Biochemist: What surface of the target does this binder cover?

Structural biologist: A mostly helical face of YqjI, a transcriptional regulator from Hyphomicrobiales, with hydrophobic side chains lying among polar and charged ones. Every structure and binding outcome we discuss comes from computation, not experiment.

Biochemist: The target sequence, possibly just one domain, is: MVRHFHERPAEEGQGRFREYMMMARGGGGFGRGGFGGPFGFGDGDGPGRPGRFLGQGQIRLLVLHLIGEEPRHGYDIIKAIEEMSGGFYAPSPGVIYPTLSYLEEAGYVVAADDGNKKRYSITDEGSAYLADNMFEASMALKALSTIGDKMKRRKERHKAEAGPELPRSVDVAMLNLREVIARKLDDDPAAASEIVRALLEFTARYE

The starting binder, a nanobody numbered sequentially along its chain, is: DVQLVESGGGLVQPGGSLRLSCAASESSTTLGHVAWYRQGPGEQRELVAVILTRGATSYADSVKGRFTISRDNAKNMVYLLMSNLRPEDTAVYYCNRLWGRPWGQGTQVTVSS

Computed backbone of the complex, before any changes:
Amino acid sequence: MVRHFHERPAEEGQGRFREYMMMARGGGGFGRGGFGGPFGFGDGDGPGRPGRFLGQGQIRLLVLHLIGEEPRHGYDIIKAIEEMSGGFYAPSPGVIYPTLSYLEEAGYVVAADDGNKKRYSITDEGSAYLADNMFEASMALKALSTIGDKMKRRKERHKAEAGPELPRSVDVAMLNLREVIARKLDDDPAAASEIVRALLEFTARYE
Amino acid sequence: DVQLVESGGGLVQPGGSLRLSCAASESSTTLGHVAWYRQGPGEQRELVAVILTRGATSYADSVKGRFTISRDNAKNMVYLLMSNLRPEDTAVYYCNRLWGRPWGQGTQVTVSS
């Protein structure tokens, strides 16, 4: 058995597992506000709080995971993350390309020319690093998968219109919430990341 | 979507061993990173062990030293060897790509005197 190989100290498992559960429920950061709203368009933070859906360390592990499954170009990584989240989150090139530079400099990936683009492949060192941090990586993956499932169900309900409905009072409250948010974003588009964070916290109460 | 199929569960006494198997339902699918999860009655599904494409492994603290995940790329199979089983290991066990979809039916492992 290779359990002690590249392994962190023993106390990490139980504490890290509970932290993974808590992080996956709430998500740490948001995508940035601006024109595109909460989906990772545009610039970083609104006043006072980080706007990133995933922390920088989580993004590094997520990118390394994706490259470890198969070699990828930088743009393909952005699309993969967007698809995993059902469109909810797409990191910007300004987040992804510095992440790739970090991973390459650390020796975890190598880049090869492929026409006018670079194609990234994981190294043995990168694979070992990913394994050593797999439970942290799993938190980011669970968060993306969870929101992706919710976004997929939302799209299916829009298409089916005759599907299960909310009680009338709840449905009216949701319509009012949408209207209030729309007016807020007309006045202050930068508020989008804060609004997404608040909505994610609200939904986490009922999960 | 990649469907993985679990097998090898059963009833075993405390201290016993079982080997679970994980295969893709379609032979054309490469497995990539594969994980075993388990879910006890009324509990959430929890990550148990991971094996990466290049063979590196990671384990939950609750199973370290007792469980071994392995892969056979020629057969496109992933295995979980469970040794020194305890009653608290009783659960439905699933294999999947890391938080992938869809989930299989799982295989029941019951550890009981």
């Amino acid at each position: 058995m290779v359990r002690h190989f590249h392994e962190r100290p023993a106390e990490e498992g139980q504490g890290r597992f509970r932290e993974y559960m808590m992080m996956a429920r709430g998500g740490g950061g948001f995508g940035r506000g601006g024109f595109g709203g909460p989906f990772g368009f545009g610039d970083g933070d609104g006043p006072g709080r980080p706007g990133r859906f995933l922390g920088q360390g989580q993004i590094r592990l997520l990118v390394l995971h994706l490259i470890g499954e198969e070699p990828r170009h930088g743009y393909d990584i952005i699309k993969a993350i967007e698809e995993m989240s059902g469109g909810f989150y797409a990191p910007s090139p300004g987040v992804i390309y510095p992440t790739l530079s970090y991973l390459e400099e650390a020796g975890y990936v190598v880049a090869a020319d492929d026409g006018n683009k670079k194609r990234y492949s994981i190294t043995d060192e990168g694979s070992a690093y990913l394994a050593d941090n797999m439970f942290e990586a799993s938190m980011a993956l669970k968060a993306l998968s969870t929101i992706g499932d919710k976004m997929k169900r939302r799209k299916e309900r829009h298409k089916a219109e005759a599907g299960p409905e909310l009680p009338r009072s709840v449905d009216v409250a949701m319509l009012n919430l949408r209207e209030v948010i729309a007016r807020k974003l007309d006045d202050d588009p930068a508020a989008a990341s804060e609004i997404v964070r608040a909505l994610l916290e609200f939904t986490a109460r009922y999960e | 979507d990649v469907q993985l199929v679990e097998s090898g569960g059963g009833l075993v006494q405390p201290g016993g061993s079982l080997r679970l198997s994980c295969a893709a339902s379609e032979s054309s699918t490469t497995l990539g990173h594969v994980a075993w999860y388990r879910q006890g009655p009324g509990e959430q599904r929890e990550l148990v062990a991971v094996i990466l494409t290049r063979g590196a492994t990671s384990y939950a603290d609750s199973v370290k030293g007792r469980f071994t995940i392995s892969r056979d790329n020629a057969k496109n199979m992933v295995y979980l060897l469970m040794s020194n089983l305890r009653p608290e290991d009783t659960a439905v066990y699933y294999c999947n790509r890391l938080w992938g979809r869809p989930w299989g039916q799982g295989t029941q492992v019951t550890v009981s005197s």

The first candidate makes two CDR1 replacements, Thr29Leu and Val34Ile. Neither old residue steadily touches the target. Does it bind less well than the start?

Structural biologist: No, it is predicted to bind better, and both replacements are kept. Neither new residue makes a steady contact either, so the contacts don't explain the gain.

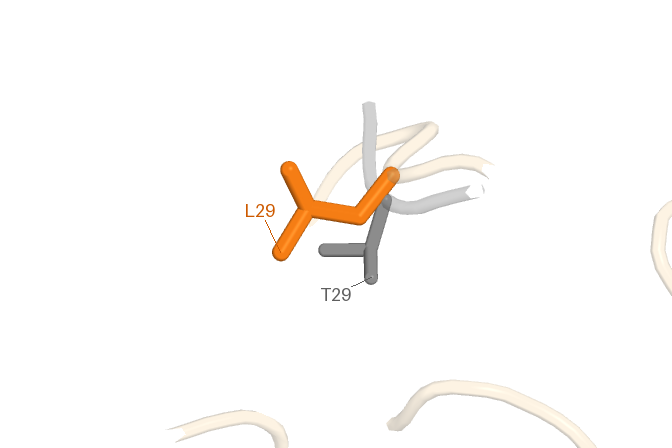
Thr29Leu, with no target residue near enough to draw; close-ups show old side chains in gray, new ones in orange and target residues in blue. In every panel, a dashed line is a polar contact in that particular model; the text counts only contacts that most of the models share.

Biochemist: In CDR2, Leu52 rests against the target's Leu130 and Ala131. What happens with Leu52Val?

Structural biologist: Binding probably deteriorates sharply, and no reliable pose emerges. Valine is shorter and branches nearer the backbone, so it may fit this hydrophobic patch poorly.

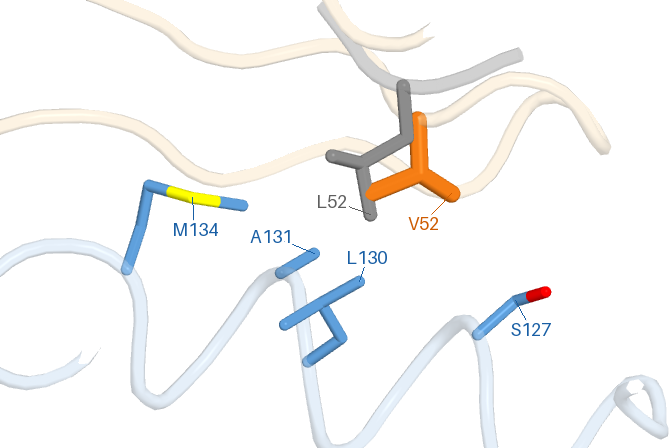
Leu52Val with the target's Ser127, Leu130, Ala131 and Met134.

Biochemist: Verdict on Leu52Val together with Gly32Gln, at a CDR1 glycine that only grazes the target's Glu69?

Structural biologist: Strongly detrimental, by prediction. Gln32 finds no steady partner, and Val52 touches the target's Ala131 and Met134 but misses Leu130. Valine is the likelier cause, given its effect alone.

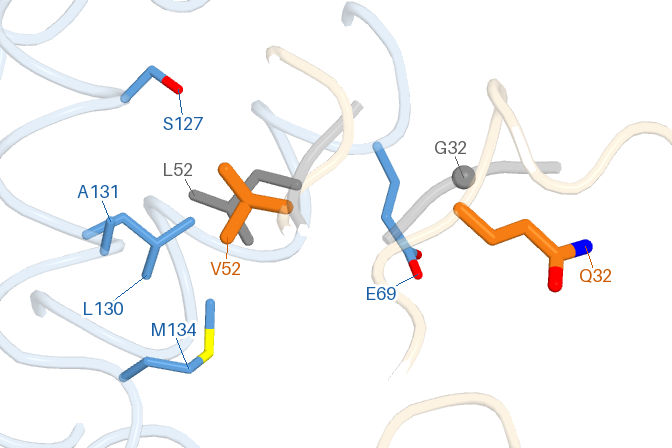
Gly32Gln and Leu52Val with the target's Glu69, Ser127, Leu130, Ala131 and Met134.

Biochemist: Tyr59, in CDR2, just brushes the target's Phe135. Does Tyr59Val bind less well than the best design so far?

Structural biologist: Yes, less well in the model. Valine brushes Phe135 too, so the contacts offer no explanation.

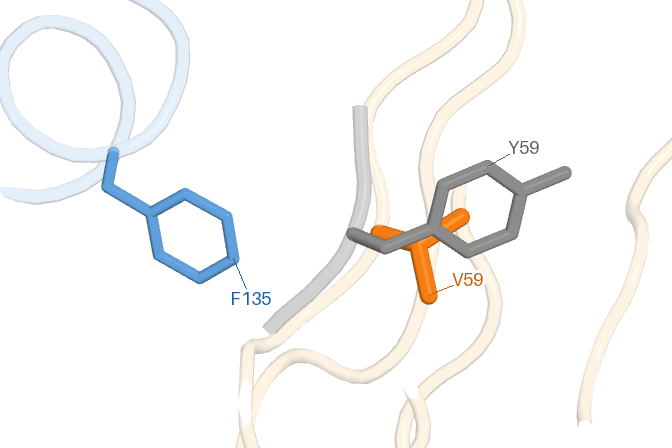
Tyr59Val beside the target's Phe135.

Biochemist: Arg101, in CDR3, hydrogen-bonds to the target's Ser145 and forms a salt bridge with its Asp149. What happens with Arg101Asp?

Structural biologist: Binding probably deteriorates. Aspartate makes no steady contact, and the binder's Trp99 loses its backbone hydrogen bond to Ser145. A short, negative side chain presumably can neither reach as far nor pair with Asp149.

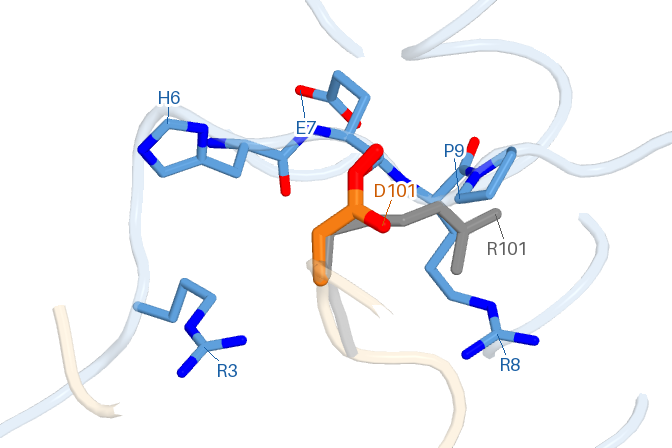
Arg101Asp, with the old binder laid onto the new pose, near the target's Arg3, His6, Glu7, Arg8 and Pro9.

Biochemist: Val50, in CDR2, sits against the target's Met134. Verdict on Val50Lys?

Structural biologist: Predicted to be very detrimental, with no trustworthy pose. A long, charged side chain probably suits this close hydrophobic contact poorly.

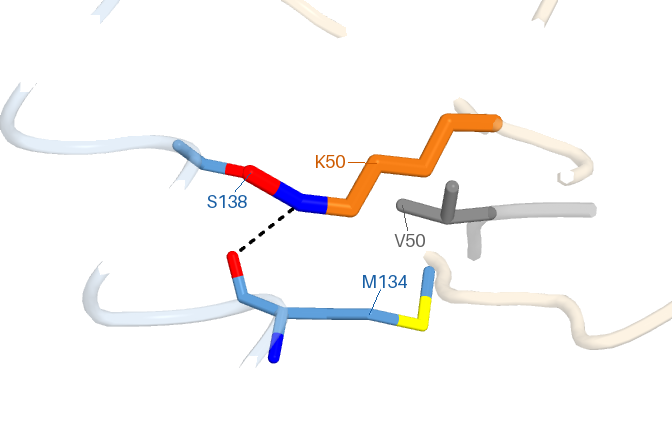
Val50Lys with the target's Met134 and Ser138.

Biochemist: Back to the arginine that engages the target's Ser145 and Asp149. Does Arg101His bind less well?

Structural biologist: Yes, far less well, the prediction says. Histidine keeps a hydrogen bond to Ser145, but the salt bridge goes, the pose shifts, and the binder's Trp99 again loses its backbone bond. Histidine is shorter and mostly uncharged, which suggests that hydrogen bonding alone is not enough here.

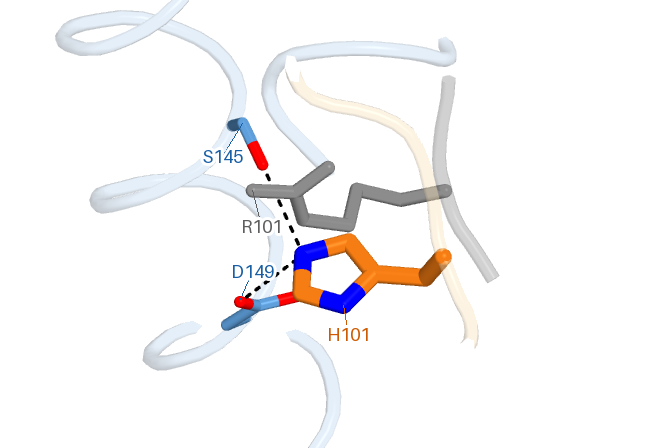
Arg101His with the target's Ser145 and Asp149.

Biochemist: His33, in CDR1, lies against the target's His65, Gly68 and Glu69. What happens with His33Asn?

Structural biologist: Binding probably improves, making this the best design so far. Asn33 stays against His65 and Glu69, hydrogen-bonding to the first and, through a backbone interaction, to the second. The binder's Arg54 gains contact with the target's Thr123, while framework residues Leu47 and Ala60 leave its Phe135. The compact amide seems to fit this polar spot better than a ring.

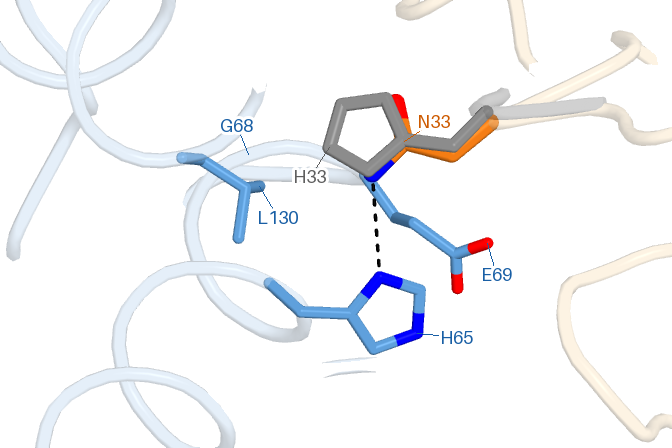
His33Asn, with the old binder laid onto the new pose, beside the target's His65, Gly68, Glu69 and Leu130.

Biochemist: Thr53, in CDR2, hydrogen-bonds to the backbone of the target's Gly68, and Arg101 still holds Ser145 and Asp149. Verdict on Thr53Ala with Arg101Tyr?

Structural biologist: Strongly detrimental in the model. Ala53 has no hydroxyl and no steady contact, and Tyr101 merely leans on Asp149. The pose moves, and the binder's Arg54 loses touch with the target's Thr123 and Ser127. Either replacement could be responsible, as both remove polar bonds.

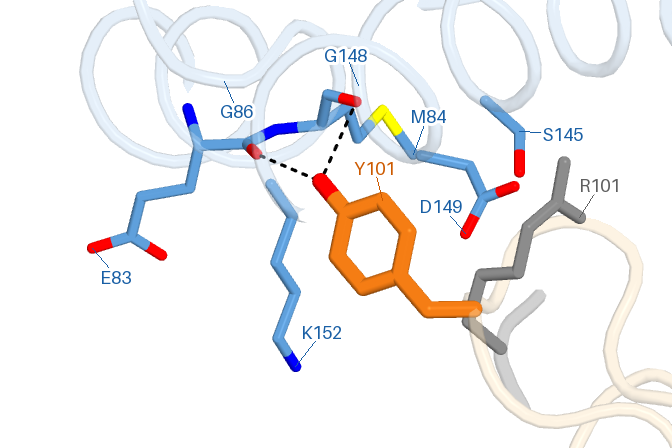
Arg101Tyr, with the old binder laid onto the new pose, among target residues including Met84, Ser145 and Asp149.

Biochemist: Next come Asn33His and Leu98Phe. Asn33 bonds to the target's His65 and Glu69, while Leu98, in CDR3, nestles against its His65, Met134 and Leu141. Does this candidate bind less well?

Structural biologist: Yes, it is expected to bind far less well, and it has no dependable pose. Restoring histidine undoes an earlier gain, but designs with His33 can still dock, so the bulkier Phe98 may add crowding. No candidate tests it alone.

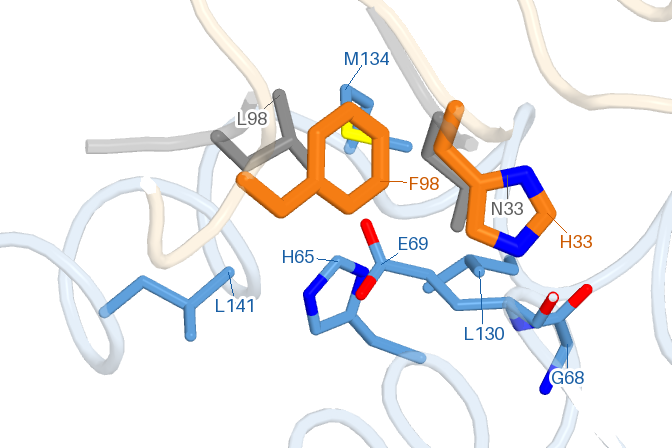
Asn33His and Leu98Phe, laid onto the earlier design's pose, with target residues including His65, Glu69, Met134 and Leu141.

Biochemist: Leu31, in CDR1, has no steady contact, and Ala56, in CDR2, only skims the target's Ser127 and Ala131. What happens with Leu31Gly and Ala56Asn?

Structural biologist: Binding probably improves, and both replacements join the best design so far. Gly31 lightly touches the target's Glu69, while Asn56 settles against Ser127 and hydrogen-bonds to it. An amide meeting a serine is a plausible source of the gain, though the two replacements aren't separated.

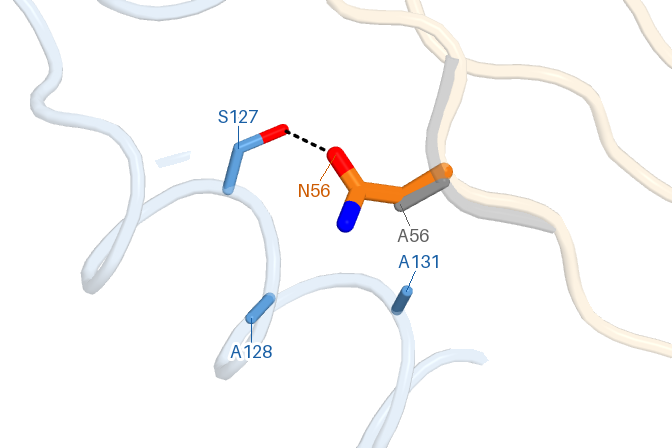
Ala56Asn with the target's Ser127, Ala128 and Ala131.

Biochemist: Verdict on Gly31Ala, at that glancing contact with the target's Glu69?

Structural biologist: Predicted to be about neutral, so glycine stays. The pose shifts, but alanine touches Glu69 just as lightly. There seems to be room for a methyl group, with nothing for it to gain.

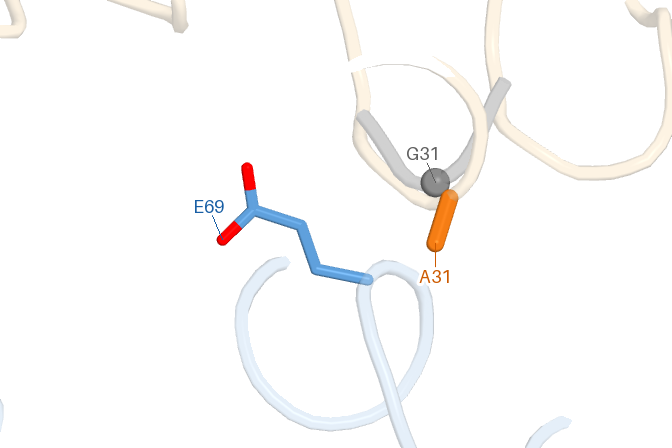
Gly31Ala beside the target's Glu69.

Biochemist: Ser58, in CDR2, hydrogen-bonds to the backbone of the target's Ala131 and touches Met134. Does Ser58Gln bind less well?

Structural biologist: Yes, less well by prediction. Glutamine lies against Ala131 and Phe135 without that bond. As the pose shifts, the binder's Leu47 and Ala60 regain Phe135, but its Leu98 loses the target's Leu141 and its Trp99 loses hydrogen bonds to Ser138. The longer side chain may push the binder out of register.

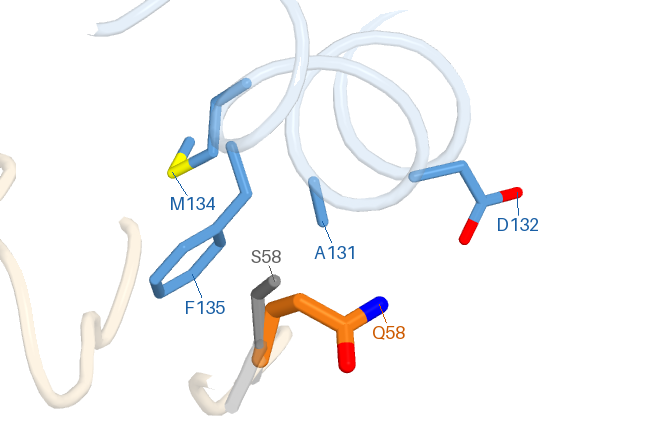
Ser58Gln with the target's Ala131, Asp132, Met134 and Phe135.

Biochemist: What happens with Val50Phe, at the valine resting on the target's Met134?

Structural biologist: Binding probably deteriorates. The ring reaches Ala131, Met134 and Phe135, but the binder moves: its Leu52 and Ser58 come off Met134, and its Leu98 comes off Leu141. The extra bulk apparently gains contacts at its neighbors' expense.

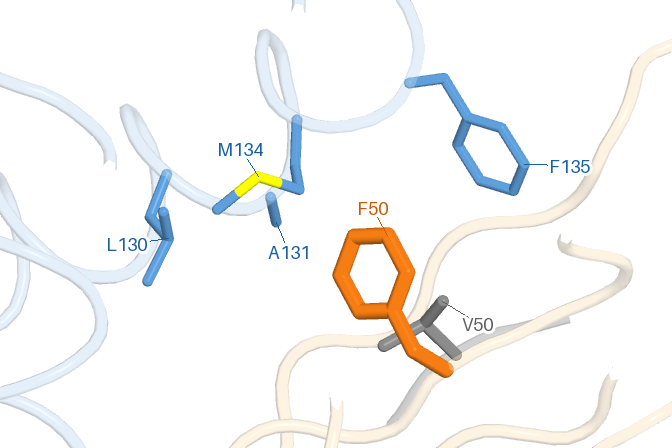
Val50Phe with the target's Leu130, Ala131, Met134 and Phe135.

Biochemist: Verdict on Val50Gly with Leu52Ile? Both old residues touch the target's Met134, and Leu52 also covers Leu130 and Ala131.

Structural biologist: Detrimental in the model. Gly50 hardly reaches Met134, while Ile52 keeps leucine's partners and adds Ser127. The pose shifts, and the binder's Trp99 loses its backbone bond to the target's Ser145. Glycine may leave a gap, or isoleucine, branched like valine, may fit awkwardly; this candidate can't distinguish the two.

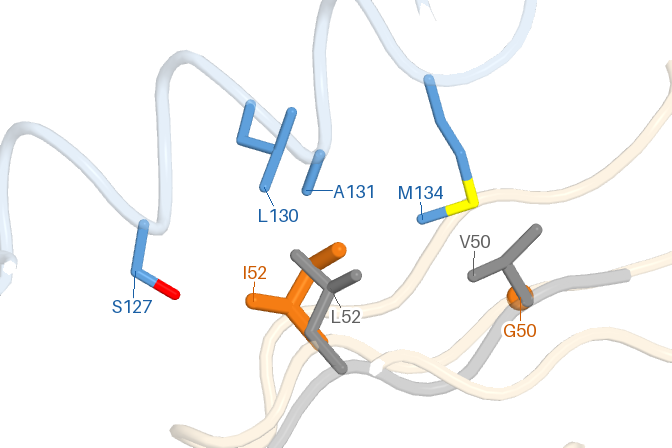
Val50Gly and Leu52Ile with the target's Ser127, Leu130, Ala131 and Met134.

Biochemist: Which design is best overall?

Structural biologist: The one carrying Thr29Leu, Leu31Gly, His33Asn, Val34Ile and Ala56Asn. It is predicted to bind far better than the start, with a confidently modelled interface.

Its sequence is: DVQLVESGGGLVQPGGSLRLSCAASESSLTGGNIAWYRQGPGEQRELVAVILTRGNTSYADSVKGRFTISRDNAKNMVYLLMSNLRPEDTAVYYCNRLWGRPWGQGTQVTVSS

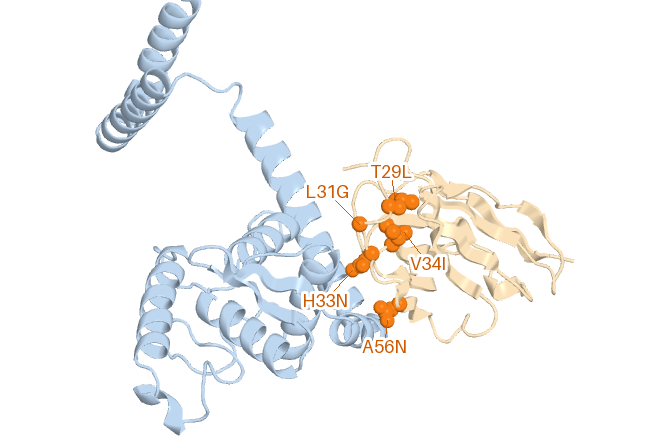
The final complex, with the target in pale blue, the binder in pale orange and side chains that differ from the start as orange spheres.

Biochemist: So what does this target want from a binder?

Structural biologist: The predictions favor snug aliphatic side chains at the center: the binder's Val50, Leu52 and Leu98, gathered around the target's Met134 and reaching Leu130, Ala131 and Leu141.

Around them, they favor compact polar residues: Asn33 for the target's His65 and Glu69, Ser58 for the Ala131 backbone, and probably Asn56 for Ser127. Long, positive side chains meet the target's aspartates, Arg101 pairing with Asp149 and Arg54 with Asp124, while Trp99 bonds to Ser138 and Ser145 and lies against Leu141 and Lys142. Arg54 and Trp99 are never varied, so their case rests on modelled contacts alone.

The predictions argue against charge or bulk at binder position 50, valine at 52 or 59, a longer side chain at 58, and giving up the arginine at 101. Extra contact with the target's Phe135 is no help if it comes at the cost of the central fit.